Target, a DUF4388 domain-containing protein from unclassified Theionarchaea: MELPKQKKLYSDLETRFTDLESLTKELKKRKLTGLLKLTFDACEGIIFFDDGKIMDGYEIFRDEMPVKDRKGRSTIERSKIEPGKINVYQLPREILQIFVMTLRERPTQTLHTMYADFRKLLNFYVERKLYGTLEVKTTQGRGYVLLDAGKPVDVFFCDRCGSEALEKLLDLVDKEDDCEIDIYSREGGVR

Starting minibinder: MRRRSRRRRRRIGRKILLKKILQKLIRIIEKVRNGDDVSDEDLVKALRRVIDSLEILAYLLFN

Co-folded model of the target and the binder:
């Protein structure tokens, strides 16, 4: 999960020099709404905060489904024994919920740009005024296109957001042989 | 990637997508025919996913 630098509250702290217990207490006092991301050699730990309260977290191992991490406990314990980098992001609650959804739920559909042109797929959502999130998996990371009644309300890719992120994402997808796109549809999410 | 090779790959990929969609539909039909214990809500949800997938495929073919 890559998030824009403009949303960073704390950047590239190291677990060797940072007491994560103390950091989480500070984030509670600040009433953070956002997430804490720890990058270890073998995995990524993510802890979600809502108004200063630790909700839940996830640990993401290479090429595996995210593993739920109750109250971020495994990530916190791992930070005590493994070297890693800490990044803290402040995000609007609605955006935070979208990222939680992409870690907790299965996509409603998965497509490949080899047979599903990304620009045409975007036009499909725009024309039909659909709600959803597209998670585009590239060699340089994952891009997120957030759609509200077909309008791209935000785009996140490679430490960028907005139209700059969208342009970079489109250019890269055009160059790559195939990108997997996970679709999380809100209207299809009614069960 | 050469343009002719790219078009052939798209055609192949779209056939693969159609086959996967049809396989999902066949599984739904088999569950109904066999009288499997599946709720109406789950059947409707599965059918909606098939319909959505076909709508996207049709869009890709004609636009």

All structures and binding outcomes here are computed predictions, not measurements.

## Step 1: L17R, K45E, Y59L

Binder L17 rests against target L111 and Y115, K45 has no lasting contact, and Y59 lies along target K120, N123, F124 and E127, hydrogen-bonding to E127. What if all three change?

Prediction: Binding is reduced, and the start remains the working design. No reliable pose emerges. Charging a hydrophobic contact or losing the tyrosine could each be responsible.

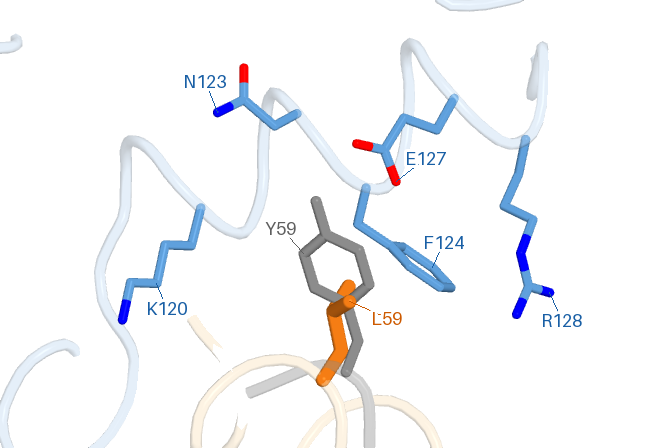
Y59L near target K120, N123, F124 and E127, with the old side chain gray, the new one orange and target residues blue. These views use one predicted model apiece and draw its polar contacts as dashes; a bond that most other predictions lack is treated as absent in the text.

## Step 2: D52E

Binder D52, on the second helix, makes no steady contact. Does a longer acid matter?

Prediction: The modelled interaction gets stronger, and the swap is kept. E52 hydrogen-bonds to target Y125 and S185, while binder R48 gains a salt bridge to target E187. The extra methylene probably brings the carboxylate within reach.

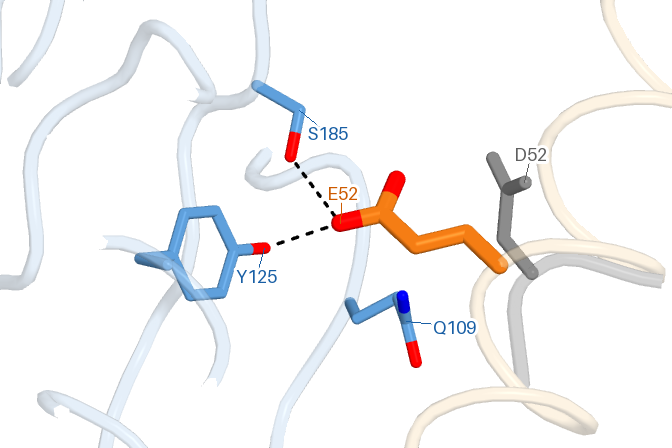
D52E beside target Q109, Y125 and S185.

## Step 3: G13K, R49N

Binder G13 grazes target Y115, and R49 leans on target T108. How does lengthening one and shortening the other fare?

Prediction: The variant is expected to bind more weakly and is dropped. K13 meets target M114 and Y115, and N49 still touches T108, but binder R9 loses a salt bridge to target D177. That loss may contribute, though neither swap is isolated.

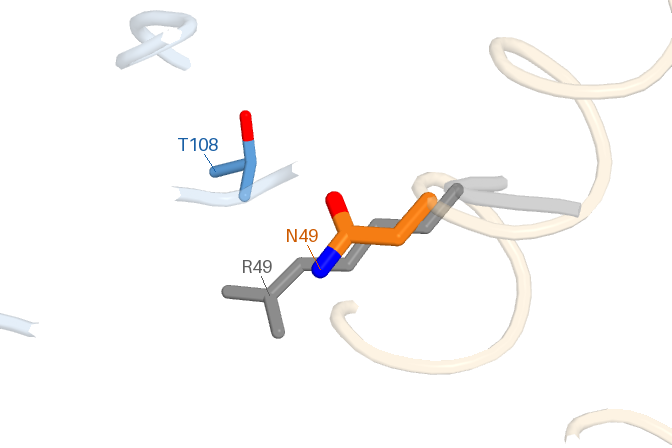
R49N next to target T108.

## Step 4: R49L, S53T, Y59I

On the binder, R49 touches target T108, S53 hydrogen-bonds to target Q109, and Y59 bonds to target E127. What do more hydrophobic replacements do?

Prediction: Binding is greatly reduced, with no trustworthy pose, so the working design stands. Isoleucine cannot supply tyrosine's ring or hydroxyl, which is one possible cause.

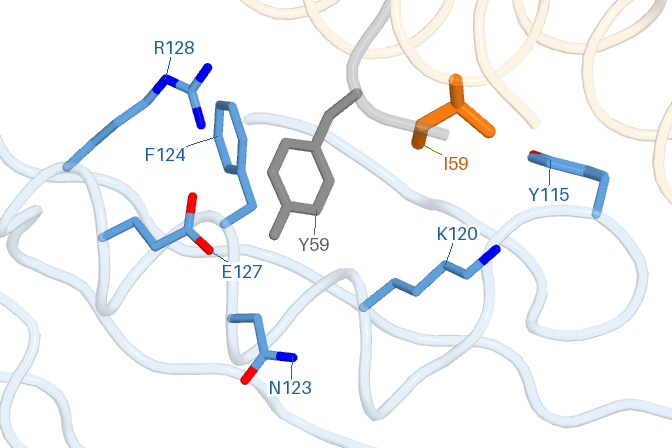
Y59I overlaid on the working design's pose, near target K120, N123, F124 and E127.

## Step 5: R10M, K24R, R49Y

Binder R10 brushes target M114 and Y115, while K24 lightly touches target T108, where R49 also rests. What follows from swapping this trio?

Prediction: The modelled interaction gets much weaker, and the swaps are discarded. The binder cannot be placed reliably, and the modest earlier contacts do not explain why.

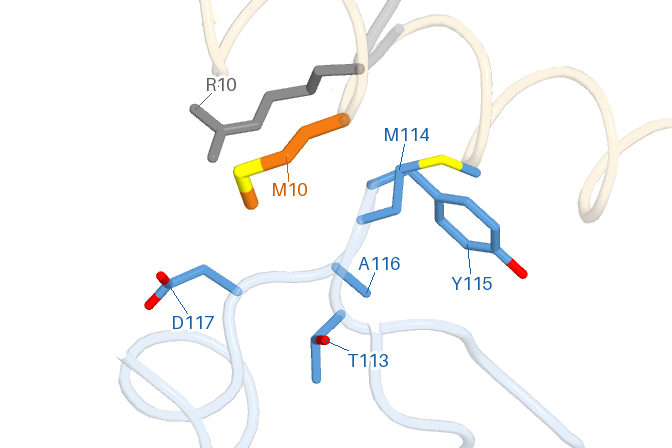
R10M overlaid on the working design's pose, beside target M114 and Y115.

## Step 6: R9N, E41K, N63I

Binder R9 touches target M114 and pairs with D177. E41 has no regular partner, and the backbone of the binder's terminal N63 hydrogen-bonds to target K120. What happens when these change?

Prediction: Binding is reduced, and nothing is kept. N9 still touches M114, K41 finds no partner, and I63 retains the backbone bond. Neutral asparagine cannot form the D177 salt bridge, a plausible cost in this pose.

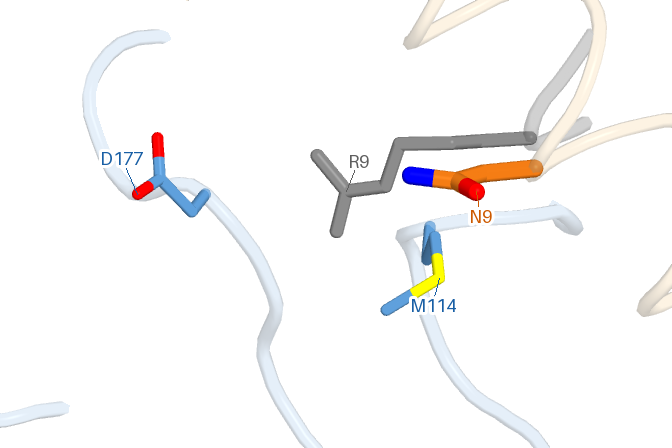
R9N with target M114 and D177.

## Step 7: R10E, Y59M, L60W

Binder R10 skims target M114 and Y115, Y59 lies against the target helix carrying F124, and L60 touches target A116. How do a charge reversal and reshaped side chains fare?

Prediction: Binding is far weaker, no dependable pose appears, and the swaps are dropped. Y59's contacts may be missed, or tryptophan may be too bulky.

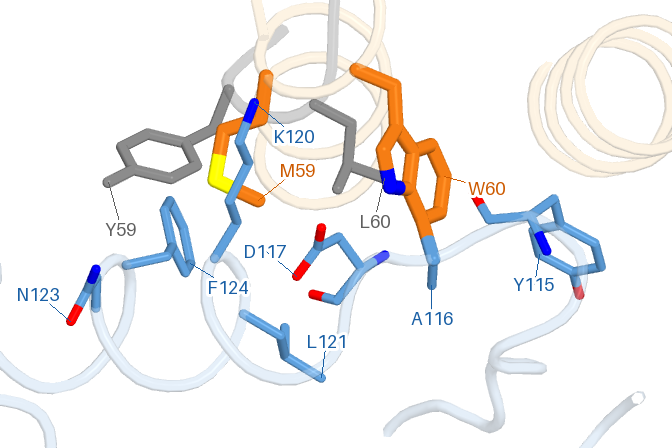
Y59M and L60W among target A116, K120, L121 and F124.

## Step 8: R10W, E52W

Binder R10 only brushes target M114 and Y115, whereas E52 hydrogen-bonds to target Y125 and S185. What does tryptophan do at both sites?

Prediction: The modelled interaction weakens, so the working design stays. W10 bonds to the backbone of target M114, and W52 meets target F124, L130 and G189. However, E52's hydrogen bonds disappear, as do the links from binder R14 to target Y115 and binder R48 to target E187. Added bulk apparently fails to repay those polar contacts.

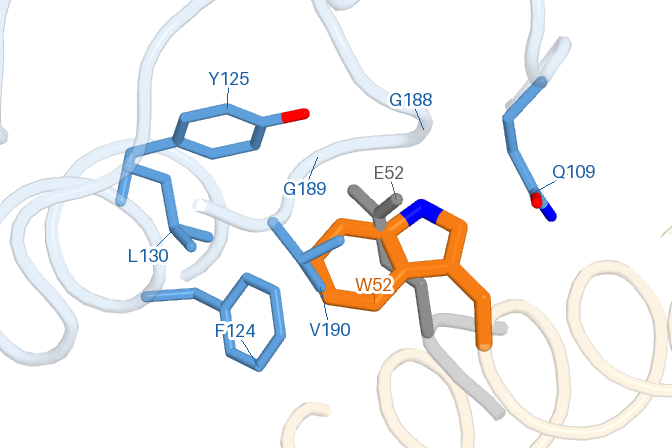
E52W near target F124, Y125, L130 and G189.

## Step 9: R9K, I56T, N63Q

Binder R9 pairs with target D177, I56 nestles against target L111, L121 and F124, and N63's backbone bonds to target K120. What is the effect of these swaps?

Prediction: Binding is sharply reduced, without a reliable pose, and the variant is set aside. The likeliest suspect is I56T, which puts a smaller, polar residue against a hydrophobic patch.

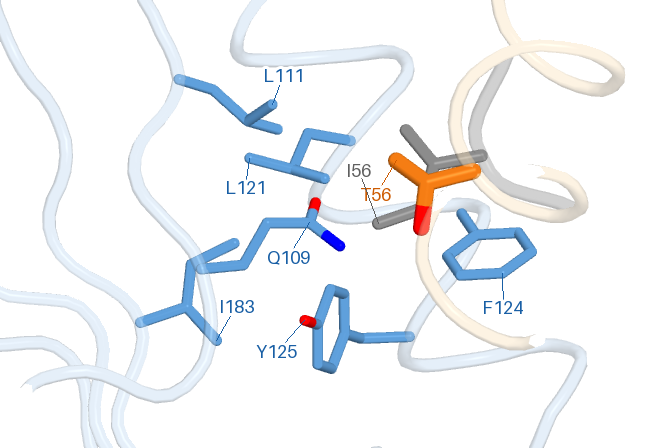
I56T facing target L111, L121 and F124.

## Step 10: K45R

Binder K45 has no persistent target contact. Does arginine make a difference?

Prediction: Binding is essentially unchanged, and lysine stays. R45 keeps the charge and likewise finds no partner.

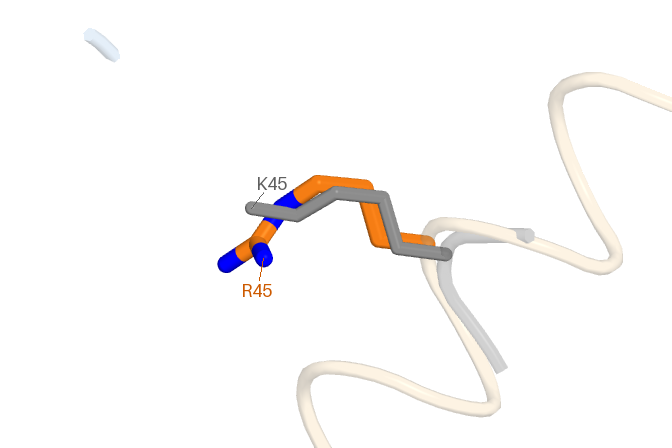
K45R, with no target residue close enough to show.

## Step 11: I16L, L61I

Neither binder I16 nor L61 steadily touches the target. What comes of exchanging these isomers?

Prediction: The variant is expected to bind more tightly and becomes the working design. Neither new residue gains a steady contact, so the contacts leave this result unexplained.

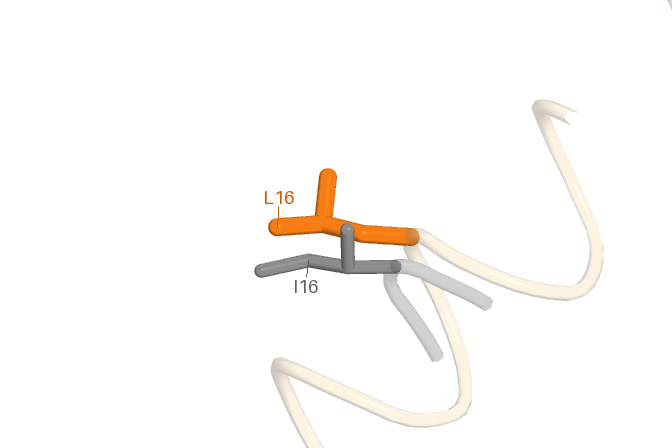
I16L, with no target residue within drawing range.

## Step 12: G13K, K20V, L60F

Binder G13 grazes target Y115, K20 has no steady partner, and L60 touches target A116. How does this combination fare?

Prediction: Binding is improved, and all three swaps carry forward. The pose shifts: binder K13, L16 and V20 gather on target Y115, and F60 reaches target A116, K120 and L121. Binder K24 bonds to target Q109, while R9 lets go of target M114 and D177. Broader nonpolar contact probably helps, but no single swap can be credited.

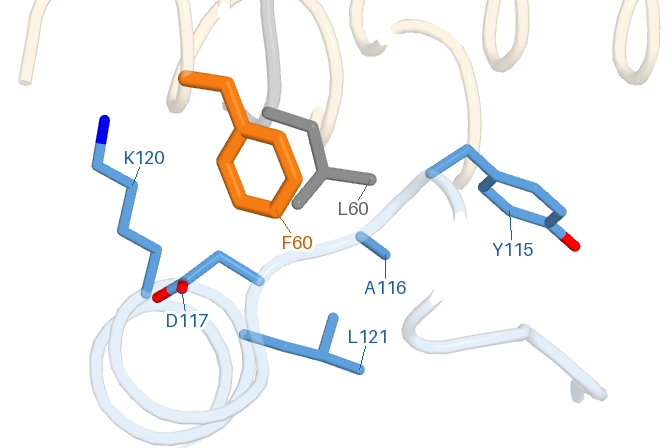
L60F beside target A116, K120 and L121.

## Step 13: K13Q

Binder K13 lies against target Y115. What happens without its charge?

Prediction: Binding stays about the same, and K13 is retained. Glutamine also rests on Y115, suggesting that the side chain's carbon stem matters more than its charge.

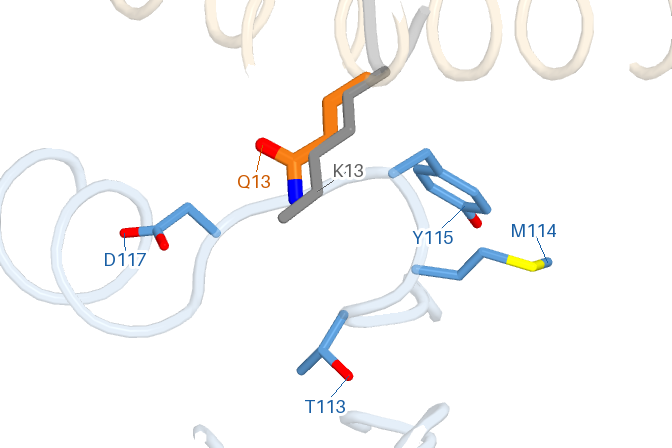
K13Q near target M114 and Y115.

## Step 14: E52D, F60S, N63W

Binder E52 now hydrogen-bonds to target Q109 and Y125, F60 covers target A116, K120 and L121, and N63 skims K120. What if the first two shrink and the last grows?

Prediction: The modelled interaction gets far weaker, with no credible pose, and the swaps are rejected. Aspartate probably falls short, consistent with step 2, and serine offers little hydrophobic surface.

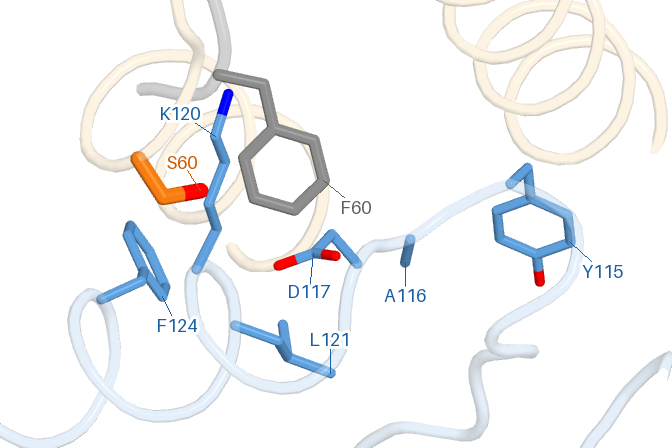
F60S overlaid on the working design's pose, near target A116, K120 and L121.

## Step 15: L16Q

Binder L16 sits against target M114 and Y115. How does a polar residue of similar size do?

Prediction: Binding is greatly reduced, so leucine stays. Q16 makes no steady contact and the pose moves, parting binder V20 from target Y115, and binder K24 and R49 from target Q109. A new salt bridge from binder R6 to target D177 does not compensate. Leucine likely anchors the first helix on this target loop.

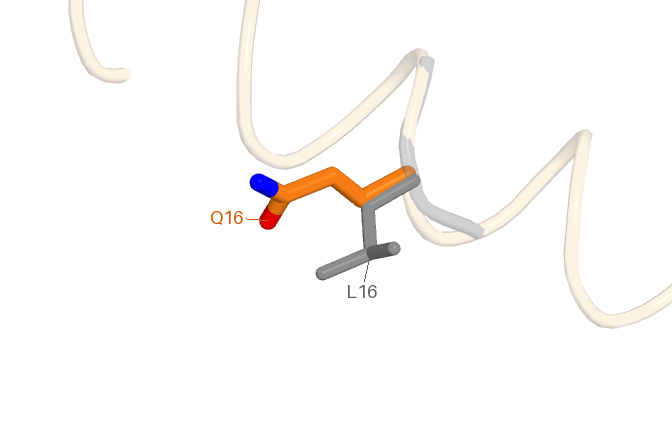
L16Q with the old binder overlaid on the new pose and no target residue close enough to show.

## Step 16: K24R, K45R, R49S

Binder K24 hydrogen-bonds to target Q109, K45 has no partner, and R49 contacts target T108 and, through its backbone, Q109. What do these swaps bring?

Prediction: Binding is improved, and all three join the working design. R24 bonds to target Q109 and the T110 backbone. S49 adds a side-chain bond to Q109, while binder S53 loses its own. R45 still touches nothing steadily, so the reorganized bonding along the target strand is the likelier cause.

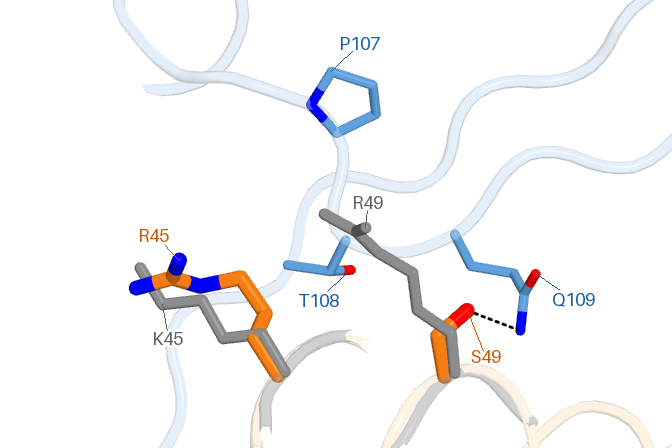
R49S and K45R, with target P107, T108 and Q109.

## Step 17: D42E

Binder D42 has no lasting contact. What does lengthening this acid do?

Prediction: Binding is practically unchanged, and D42 stays. E42 forms a salt bridge with target R106, perhaps too exposed to add much.

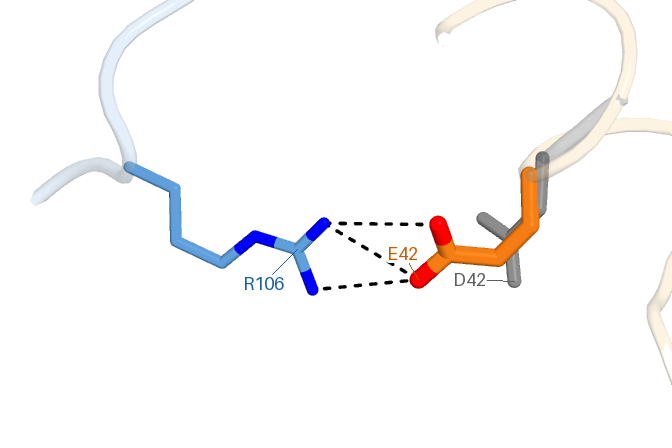
D42E beside target R106.

## What the target favors

The best design comes from step 16 and is predicted to bind far more tightly than the start: MRRRSRRRRRRIKRKLLLKVILQRLIRIIEKVRNGDDVSDEDLVRALRSVIESLEILAYFIFN

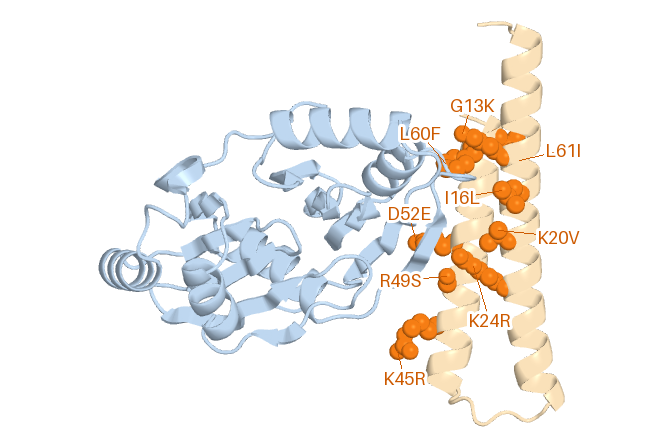
The final complex, with the target pale blue, the binder pale orange and side chains that differ from the start as orange spheres.

On the binder's first helix, the predictions favor nonpolar contact with target Y115 from L16, L17 and V20. The evidence is clearest for L16, which also meets target M114. Binder position 13 accepts lysine or glutamine.

On the second helix, they favor hydrophobic I56 and F60 against target L121, with F124 and A116 alongside, and Y59 spanning target F124 and E127. Every replacement of Y59 lowers predicted binding, though always alongside other swaps.

Polar contacts complete the modelled interface. Binder E52 reaches target Q109 and Y125, R24 and S49 also bond to Q109, and E55 pairs with target R128.

The predictions argue against a polar residue at binder position 16 and a shorter acid at 52. Less directly, they disfavor small polar residues at 56 and 60, and tryptophan at 52. An extra peripheral salt bridge need not improve predicted binding.